Edits to a minibinder for an ArsR family transcriptional regulator

The target is an ArsR family transcriptional regulator from Anaerofustis.

Target sequence: MKITEETRLESYRKLNSQYIRTLIIEVLKTGNYTAREIASILYTKHQILSPERQAVQPRLTELCDKGKIKEIGKRYDTLTHRNVTIYELKEEEEK

Starting binder sequence: HIFKLIDELMELFSEVKAVITGKQPDPREVKRRIKDYIEEAKAELEEAEHHHHDEEDEEILKELLVMARFFLAAIERELN

Computed backbone of the complex, before any changes:
């Protein structure tokens, strides 16, 4: 019984992860952003339930690992007083 | 029945992707199915909020609704 529920929850998590990755790609088509900026954009559009960077950070890591996006530099974040990573949609061509 | 709703949304996601890539099915049919899904999920969420056994189900239902509304907006762009 509980094993069956865990399998269904795994399917849900995969669906939600795929959904958020799709959203991130769409946002990055319009510009280069930090994790917090992406989360804020998506939250303001009512496409995710939290504006915190953690809402998208795991998906950004996955997209980087998949070669779909890349880290292109850092930007000073006045909110955290730290330099934070900027993400860019990766070119389709592989060289 | 939250697991049925999860399975249905996964199917709708595939159909939305098919419409967007220029494959069938009919975008109007997909739109109607998404609207029906949203109403079903809202009814399940309302029941869960009043008398249900799991707060995790309530959270999942809210996220299913967010995804379904996104699918609806995507289909509406294809129709307009």
């Amino acid at each position: 019984m509980k094993i069956t529920e865990e399998t269904r929850l795994e399917s849900y998590r995969k669906l939600n992860s795929q959904y958020i990755r799709t959203l991130i790609i769409e946002v990055l088509k319009t510009g280069n952003y930090t994790a917090r900026e992406i989360a804020s954009i998506l939250y303001t559009k009512h496409q995710i339930l939290s504006p915190e960077r953690q809402a998208v950070q795991p998906r950004l890591t996955e997209l980087c690992d998949k070669g779909k996006i890349k880290e292109i530099g850092k930007r000073y974040d006045t909110l955290t007083h730290r330099n934070v990573t900027i993400y860019e949609l990766k070119e389709e061509e592989e060289k | 029945h939250i697991f049925k709703l999860i399975d249905e949304l996964m199917e709708l996601f595939s159909e939305v992707k098919a419409v967007i890539t220029g494959k069938q099915p009919d975008p109007r049919e997909v739109k109607r199915r998404i609207k029906d899904y949203i109403e079903e999920a809202k009814a399940e969420l309302e029941e869960a909020e009043h008398h249900h056994h799991d707060e995790e189900d309530e959270e999942i239902l809210k996220e299913l609704l967010v995804m379904a509304r996104f699918f609806l907006a995507a289909i509406e762009r294809e129709l307009n």

All structures here are computed, and effects on binding are inferred from those models rather than measured.

1. Q: What does F70→I, in the binder's third helix, do to the starting design? A: It is expected to reduce affinity. F70 rests against target Y19, L23 and Q47, whereas the candidate cannot be placed reliably on the target. Isoleucine is also hydrophobic, so the site probably favors the reach and flat face of a ring. The starting sequence remains the working design.

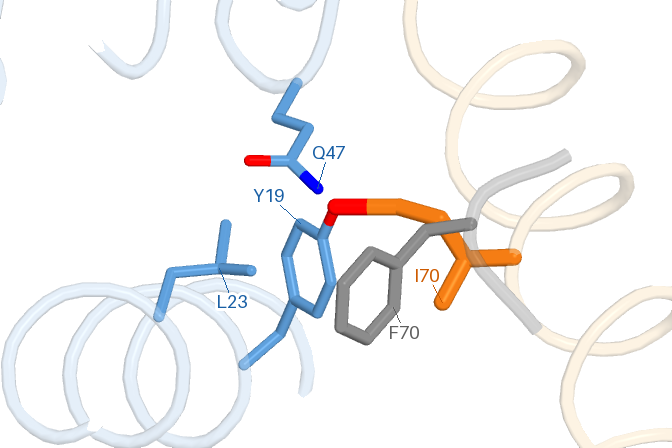
F70→I is shown with target Y19, L23 and Q47, with the old side chain gray, the new one orange and target residues blue. In every panel, a dashed line is a polar contact in that particular model; a bond that most other predictions lack is treated as absent in the text.

2. Q: How does F13→W, in the first helix, fare? A: Predicted affinity stays about the same. Tryptophan keeps phenylalanine's contacts with target L15 and Q18 and also reaches T22. The larger ring fits but brings no evident benefit, and F13 stays.

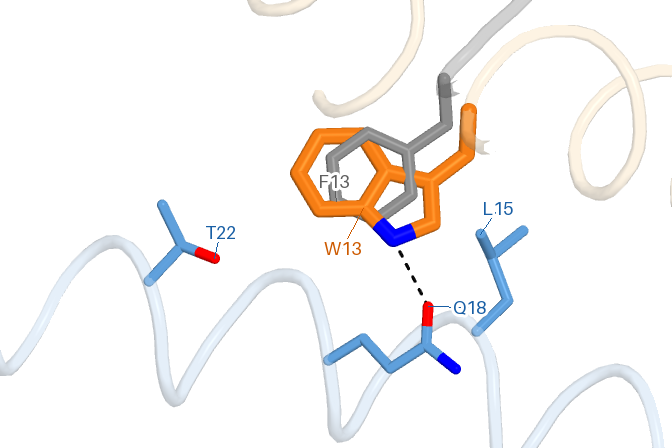
F13→W is shown with target L15, Q18 and T22.

3. Q: What follows from F13→Q/F70→M? A: The pair is expected to reduce affinity and is dropped. It removes the rings lying against target L15 and Q18 and against Y19, L23 and Q47, leaving no dependable model of the complex. Flexible methionine may be a poor substitute at binder position 70, but the two effects cannot be separated.

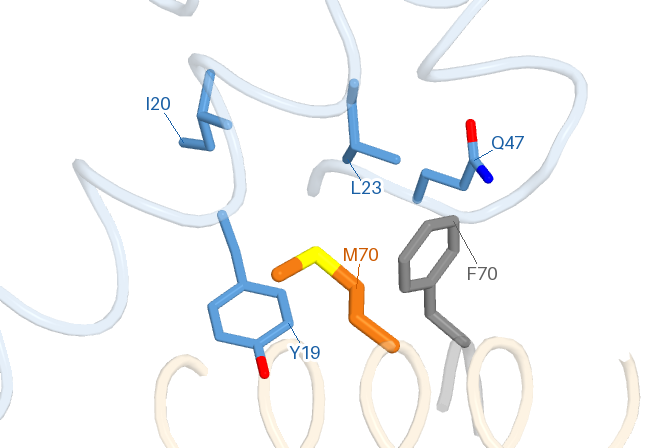
F70→M is shown with target Y19, I20, L23 and Q47.

4. Q: What happens with K62→L/F70→Q, both in the third helix? A: Lower affinity is expected, so neither edit is kept. K62 only grazes target L49, while F70 covers Y19 and L23, and the candidate's placement is uncertain. Putting a polar amide on that hydrophobic patch is the likelier cause, though it is not tested alone.

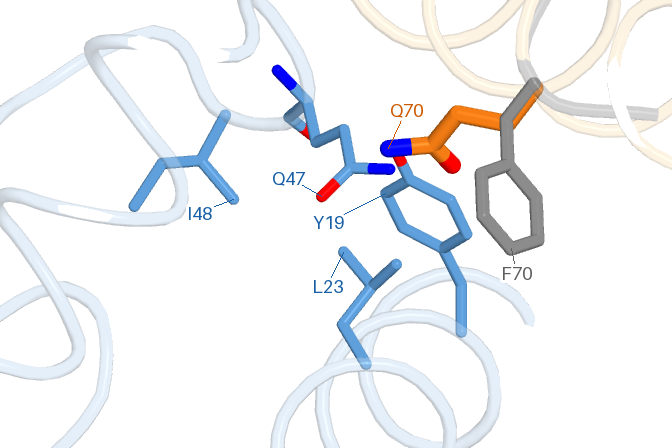
F70→Q, overlaid on the earlier design's pose, is shown with target Y19, L23, Q47 and I48.

5. Q: How does the binder respond to M10→D/M67→P? A: These edits are expected to reduce affinity and are discarded. M10 touches target S11 and L15, and M67 touches L15 and Y19. No reliable arrangement emerges without them. Aspartate brings charge to a largely nonpolar contact and proline tends to break a helix, so either could be responsible.

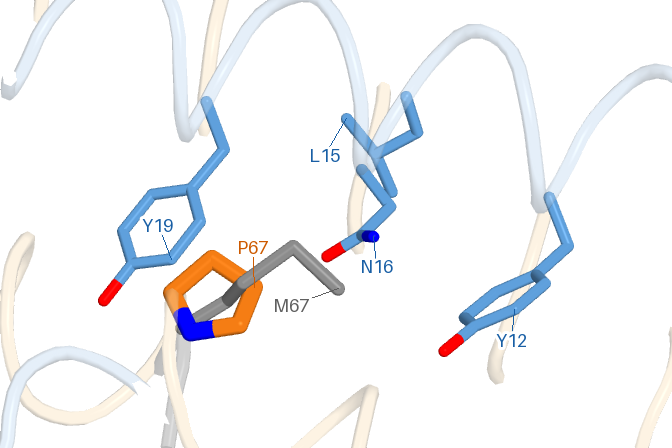
M67→P, overlaid on the earlier design's pose, is shown with target Y12, L15, N16 and Y19.

6. Q: What is the effect of L9→I/F70→M? A: Affinity is expected to fall, and the working design stands. Binder L9 lies against target L15, but the candidate's contacts are too uncertain to read. Isoleucine's branch near the backbone may fit the helix poorly, although losing the F70 ring from target Y19 and L23 could be enough.

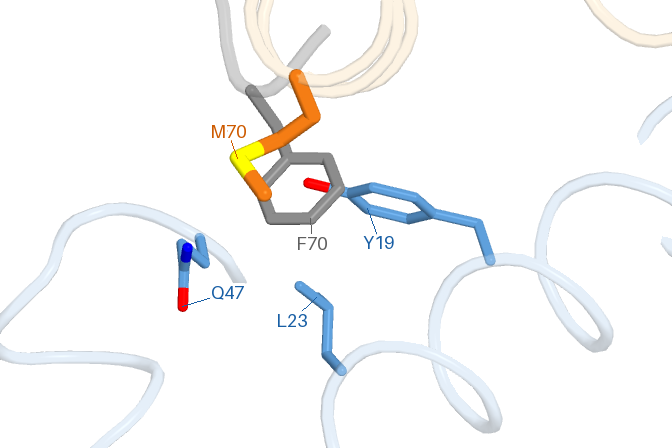
F70→M is shown with target Y19, L23 and Q47.

7. Q: What comes of F3→Y/F13→N, both in the first helix? A: The pair is expected to enhance affinity and enters the working design. Y3 keeps the ring's contacts with target E5 and R8 and adds L9. The smaller N13 retains target L15 but gives up Q18. Elsewhere, binder K62 settles against target L49, and binder M67 reaches N16. Tyrosine may suit its charged neighbors, but neither edit can be credited alone.

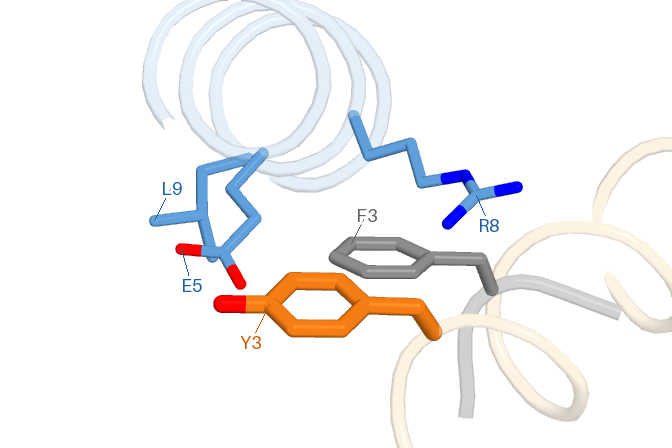
F3→Y is shown with target E5, R8 and L9.

8. Q: How does Y3→L/K62→E compare with the working design? A: It is expected to reduce affinity sharply and is set aside. Y3 spans target E5, R8 and L9, and K62 leans on L49, but the candidate has no trustworthy pose. Leucine lacks the ring's broad face and glutamate reverses a charge, and either might matter.

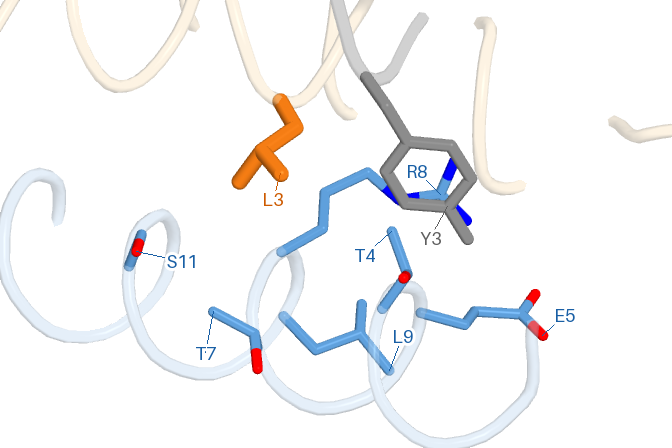
Y3→L is shown with nearby target residues, including E5, R8 and L9.

9. Q: What does F70→Y do? A: This edit is expected to enhance affinity and is carried forward. Tyrosine preserves the packing on target Y19 and L23 and adds a hydrogen bond to E26. The gain probably comes from keeping the ring on the hydrophobic patch while offering a hydroxyl to the neighboring carboxylate.

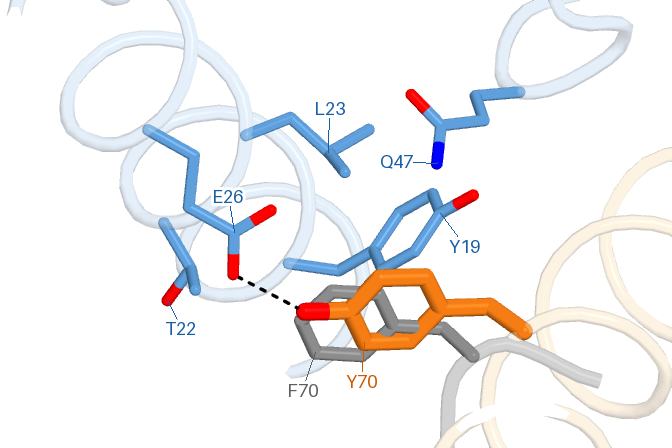
F70→Y is shown with target Y19, T22, L23, E26 and Q47.

10. Q: What results from L64→M/V66→L in the third helix? A: A large gain in affinity is expected, and both edits join the working design. M64 lies against target Y12, as leucine did. At binder position 66, valine touches target Y19, Q47 and L49, while leucine trades Y19 for I48. Binder I60 also gains target R13. The longer leucine may fit the Q47–L49 loop better, though methionine could contribute too.

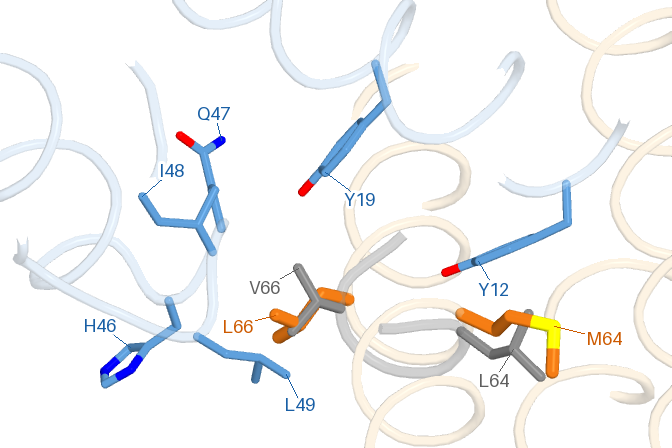
L64→M/V66→L is shown with target Y12, Y19 and H46 through L49.

11. Q: How does L9→R, in the first helix, fare? A: It is expected to reduce affinity greatly, so leucine stays. Binder L9 makes a nonpolar contact with target L15, and with arginine the complex cannot be modelled with confidence. A long, charged side chain probably suits that spot poorly and may disturb the binder's own packing.

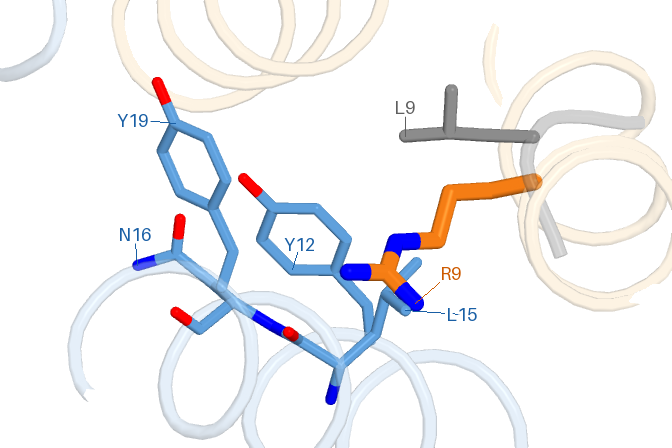
L9→R, overlaid on the earlier design's pose, is shown with target Y12, L15, N16 and Y19.

12. Q: What is the effect of E59→V/L66→Q? A: Expected affinity is essentially unchanged, and the pair is not adopted. Binder position 59 only brushes target L49 with either residue. Q66 keeps leucine's contacts with target Q47, I48 and L49, adds H46, and hydrogen-bonds to the backbone of H46 and I48. Those bonds may offset the cost of burying a polar group.

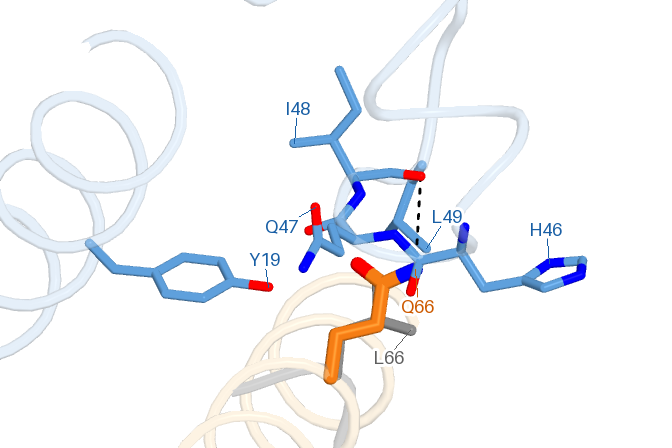
L66→Q is shown with target Y19 and H46 through L49.

13. Q: What happens with D7→Y/L66→H? A: A steep drop in affinity is expected, and neither edit is kept. D7 forms a salt bridge with target R8, which Y7 hardly reaches. H66 holds leucine's loop contacts and adds a hydrogen bond to the backbone of target H46, while binder I60 loses target R13. The missing salt bridge is a plausible cause, but histidine may share the blame.

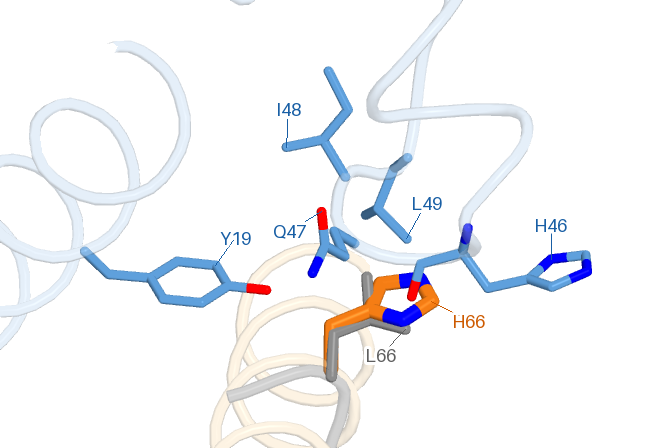
L66→H is shown with target Y19 and H46 through L49.

14. Q: What does E47→R, in the binder's second helix, do? A: It is expected to leave affinity about where it is. Neither side chain makes lasting contact with the target, which probably explains why the charge reversal matters so little. The working design keeps E47.

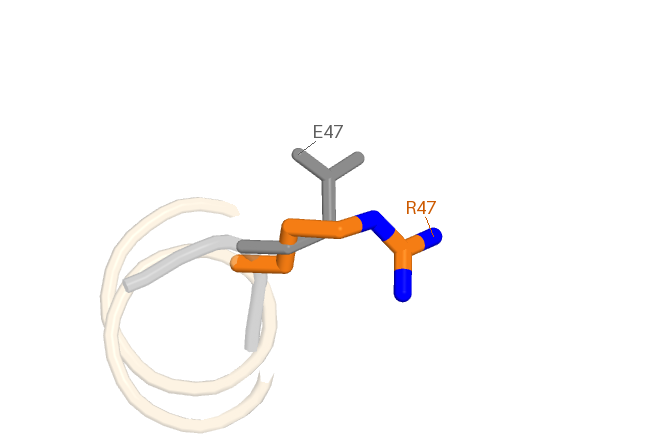
E47→R is shown with no target residue near enough to draw.

15. Q: How does D7→I/E63→F fare? A: The pair is expected to reduce affinity substantially and is dropped. D7 pairs with target R8, while E63 forms a salt bridge with R13, hydrogen-bonds to Y12 and touches L49. The candidate has no reliable placement. Nonpolar side chains cannot supply those polar bonds, a likely explanation, though each edit's share is unknown.

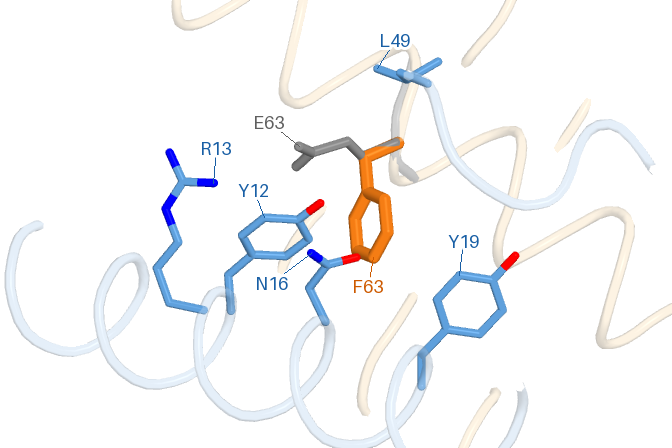
E63→F, overlaid on the earlier design's pose, is shown with target Y12, R13, N16, Y19 and L49.

16. Q: What follows from R33→K, in the second helix? A: Little change in affinity is expected, so R33 stays. Neither residue engages the target steadily. Binder I60 and E63 both lose their contacts with target R13 in this model, which suggests that those particular contacts are dispensable.

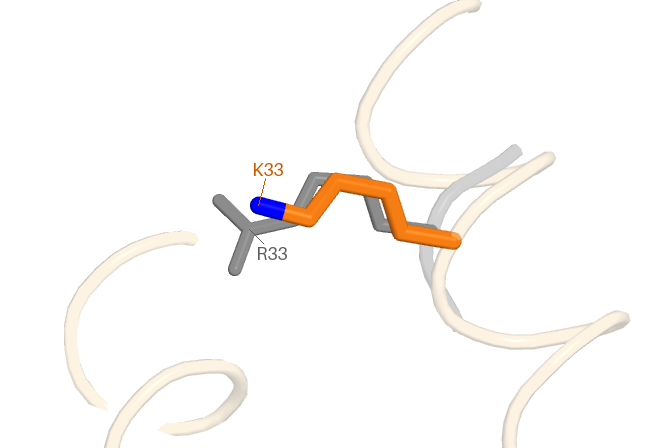
R33→K is shown with no target residue near enough to draw.

17. Q: What does I60→E, in the third helix, do? A: The edit is expected to reduce affinity markedly and is discarded. Isoleucine rests on target Y12 and R13, whereas glutamate scarcely meets Y12, and the salt bridge from binder E63 to target R13 disappears. Since candidate 16 loses that bridge without evident cost, the loss of hydrophobic cover on Y12 is the likelier cause.

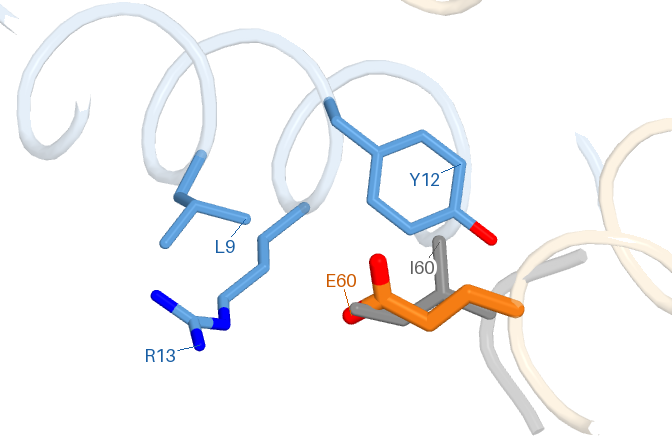
I60→E is shown with target L9, Y12 and R13.

18. Q: What comes of M10→L/F71→W? A: Affinity is expected to hold roughly steady, and the working design stands. L10 keeps methionine's contact with target S11 and adds L15. W71 also reaches L15, where F71 has no consistent target contact, and binder L9 gains target Y12. The contacts do not explain why this extra packing brings no gain.

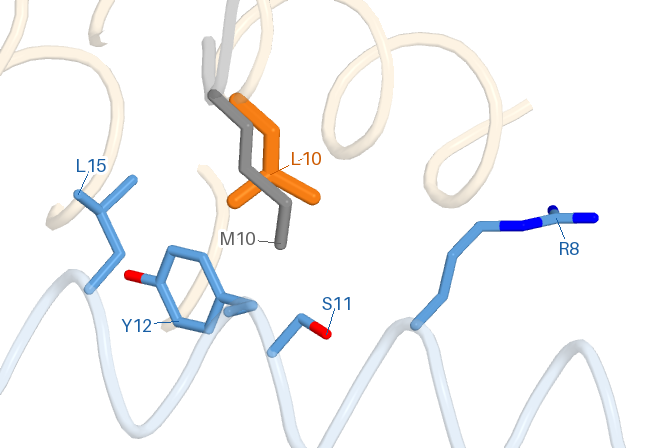
M10→L is shown with target R8, S11, Y12 and L15.

The best design overall is candidate 10, carrying F3→Y/F13→N/L64→M/V66→L/F70→Y. Its interface is modelled with confidence, and it is expected to have much higher affinity than the starting design.

Final binder sequence: HIYKLIDELMELNSEVKAVITGKQPDPREVKRRIKDYIEEAKAELEEAEHHHHDEEDEEILKEMLLMARYFLAAIERELN

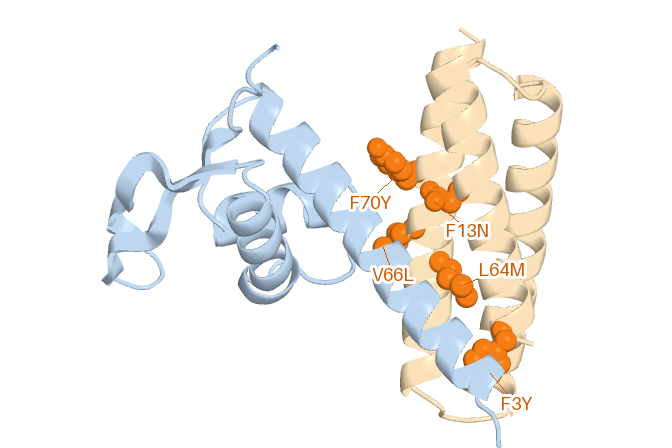
The final complex is shown with the target pale blue, the binder pale orange and side chains that differ from the start as orange spheres.

The predictions favor a binder whose first and third helices offer a hydrophobic face bordered by polar partners. Binder I6, I60, M64 and M67 surround target Y12, and binder L9 meets target L15. Position 70 favors an aromatic ring on target Y19 and L23, preferably tyrosine, which also bonds to E26. Against the target's Q47–L49 loop, the predictions favor leucine at binder position 66, with glutamine comparable, though both are tested alongside other edits.

With the same caveat, they favor tyrosine at binder position 3, an acid at 7 for target R8, and an acid at 63 for target Y12 and R13. Binder position 13 needs no ring in the best design, and positions 33 and 47 tolerate the edits tried. The predictions argue against arginine at binder position 9, glutamate at 60, removing the ring at 70 and, less certainly, proline at 67 or nonpolar replacements for the two acids.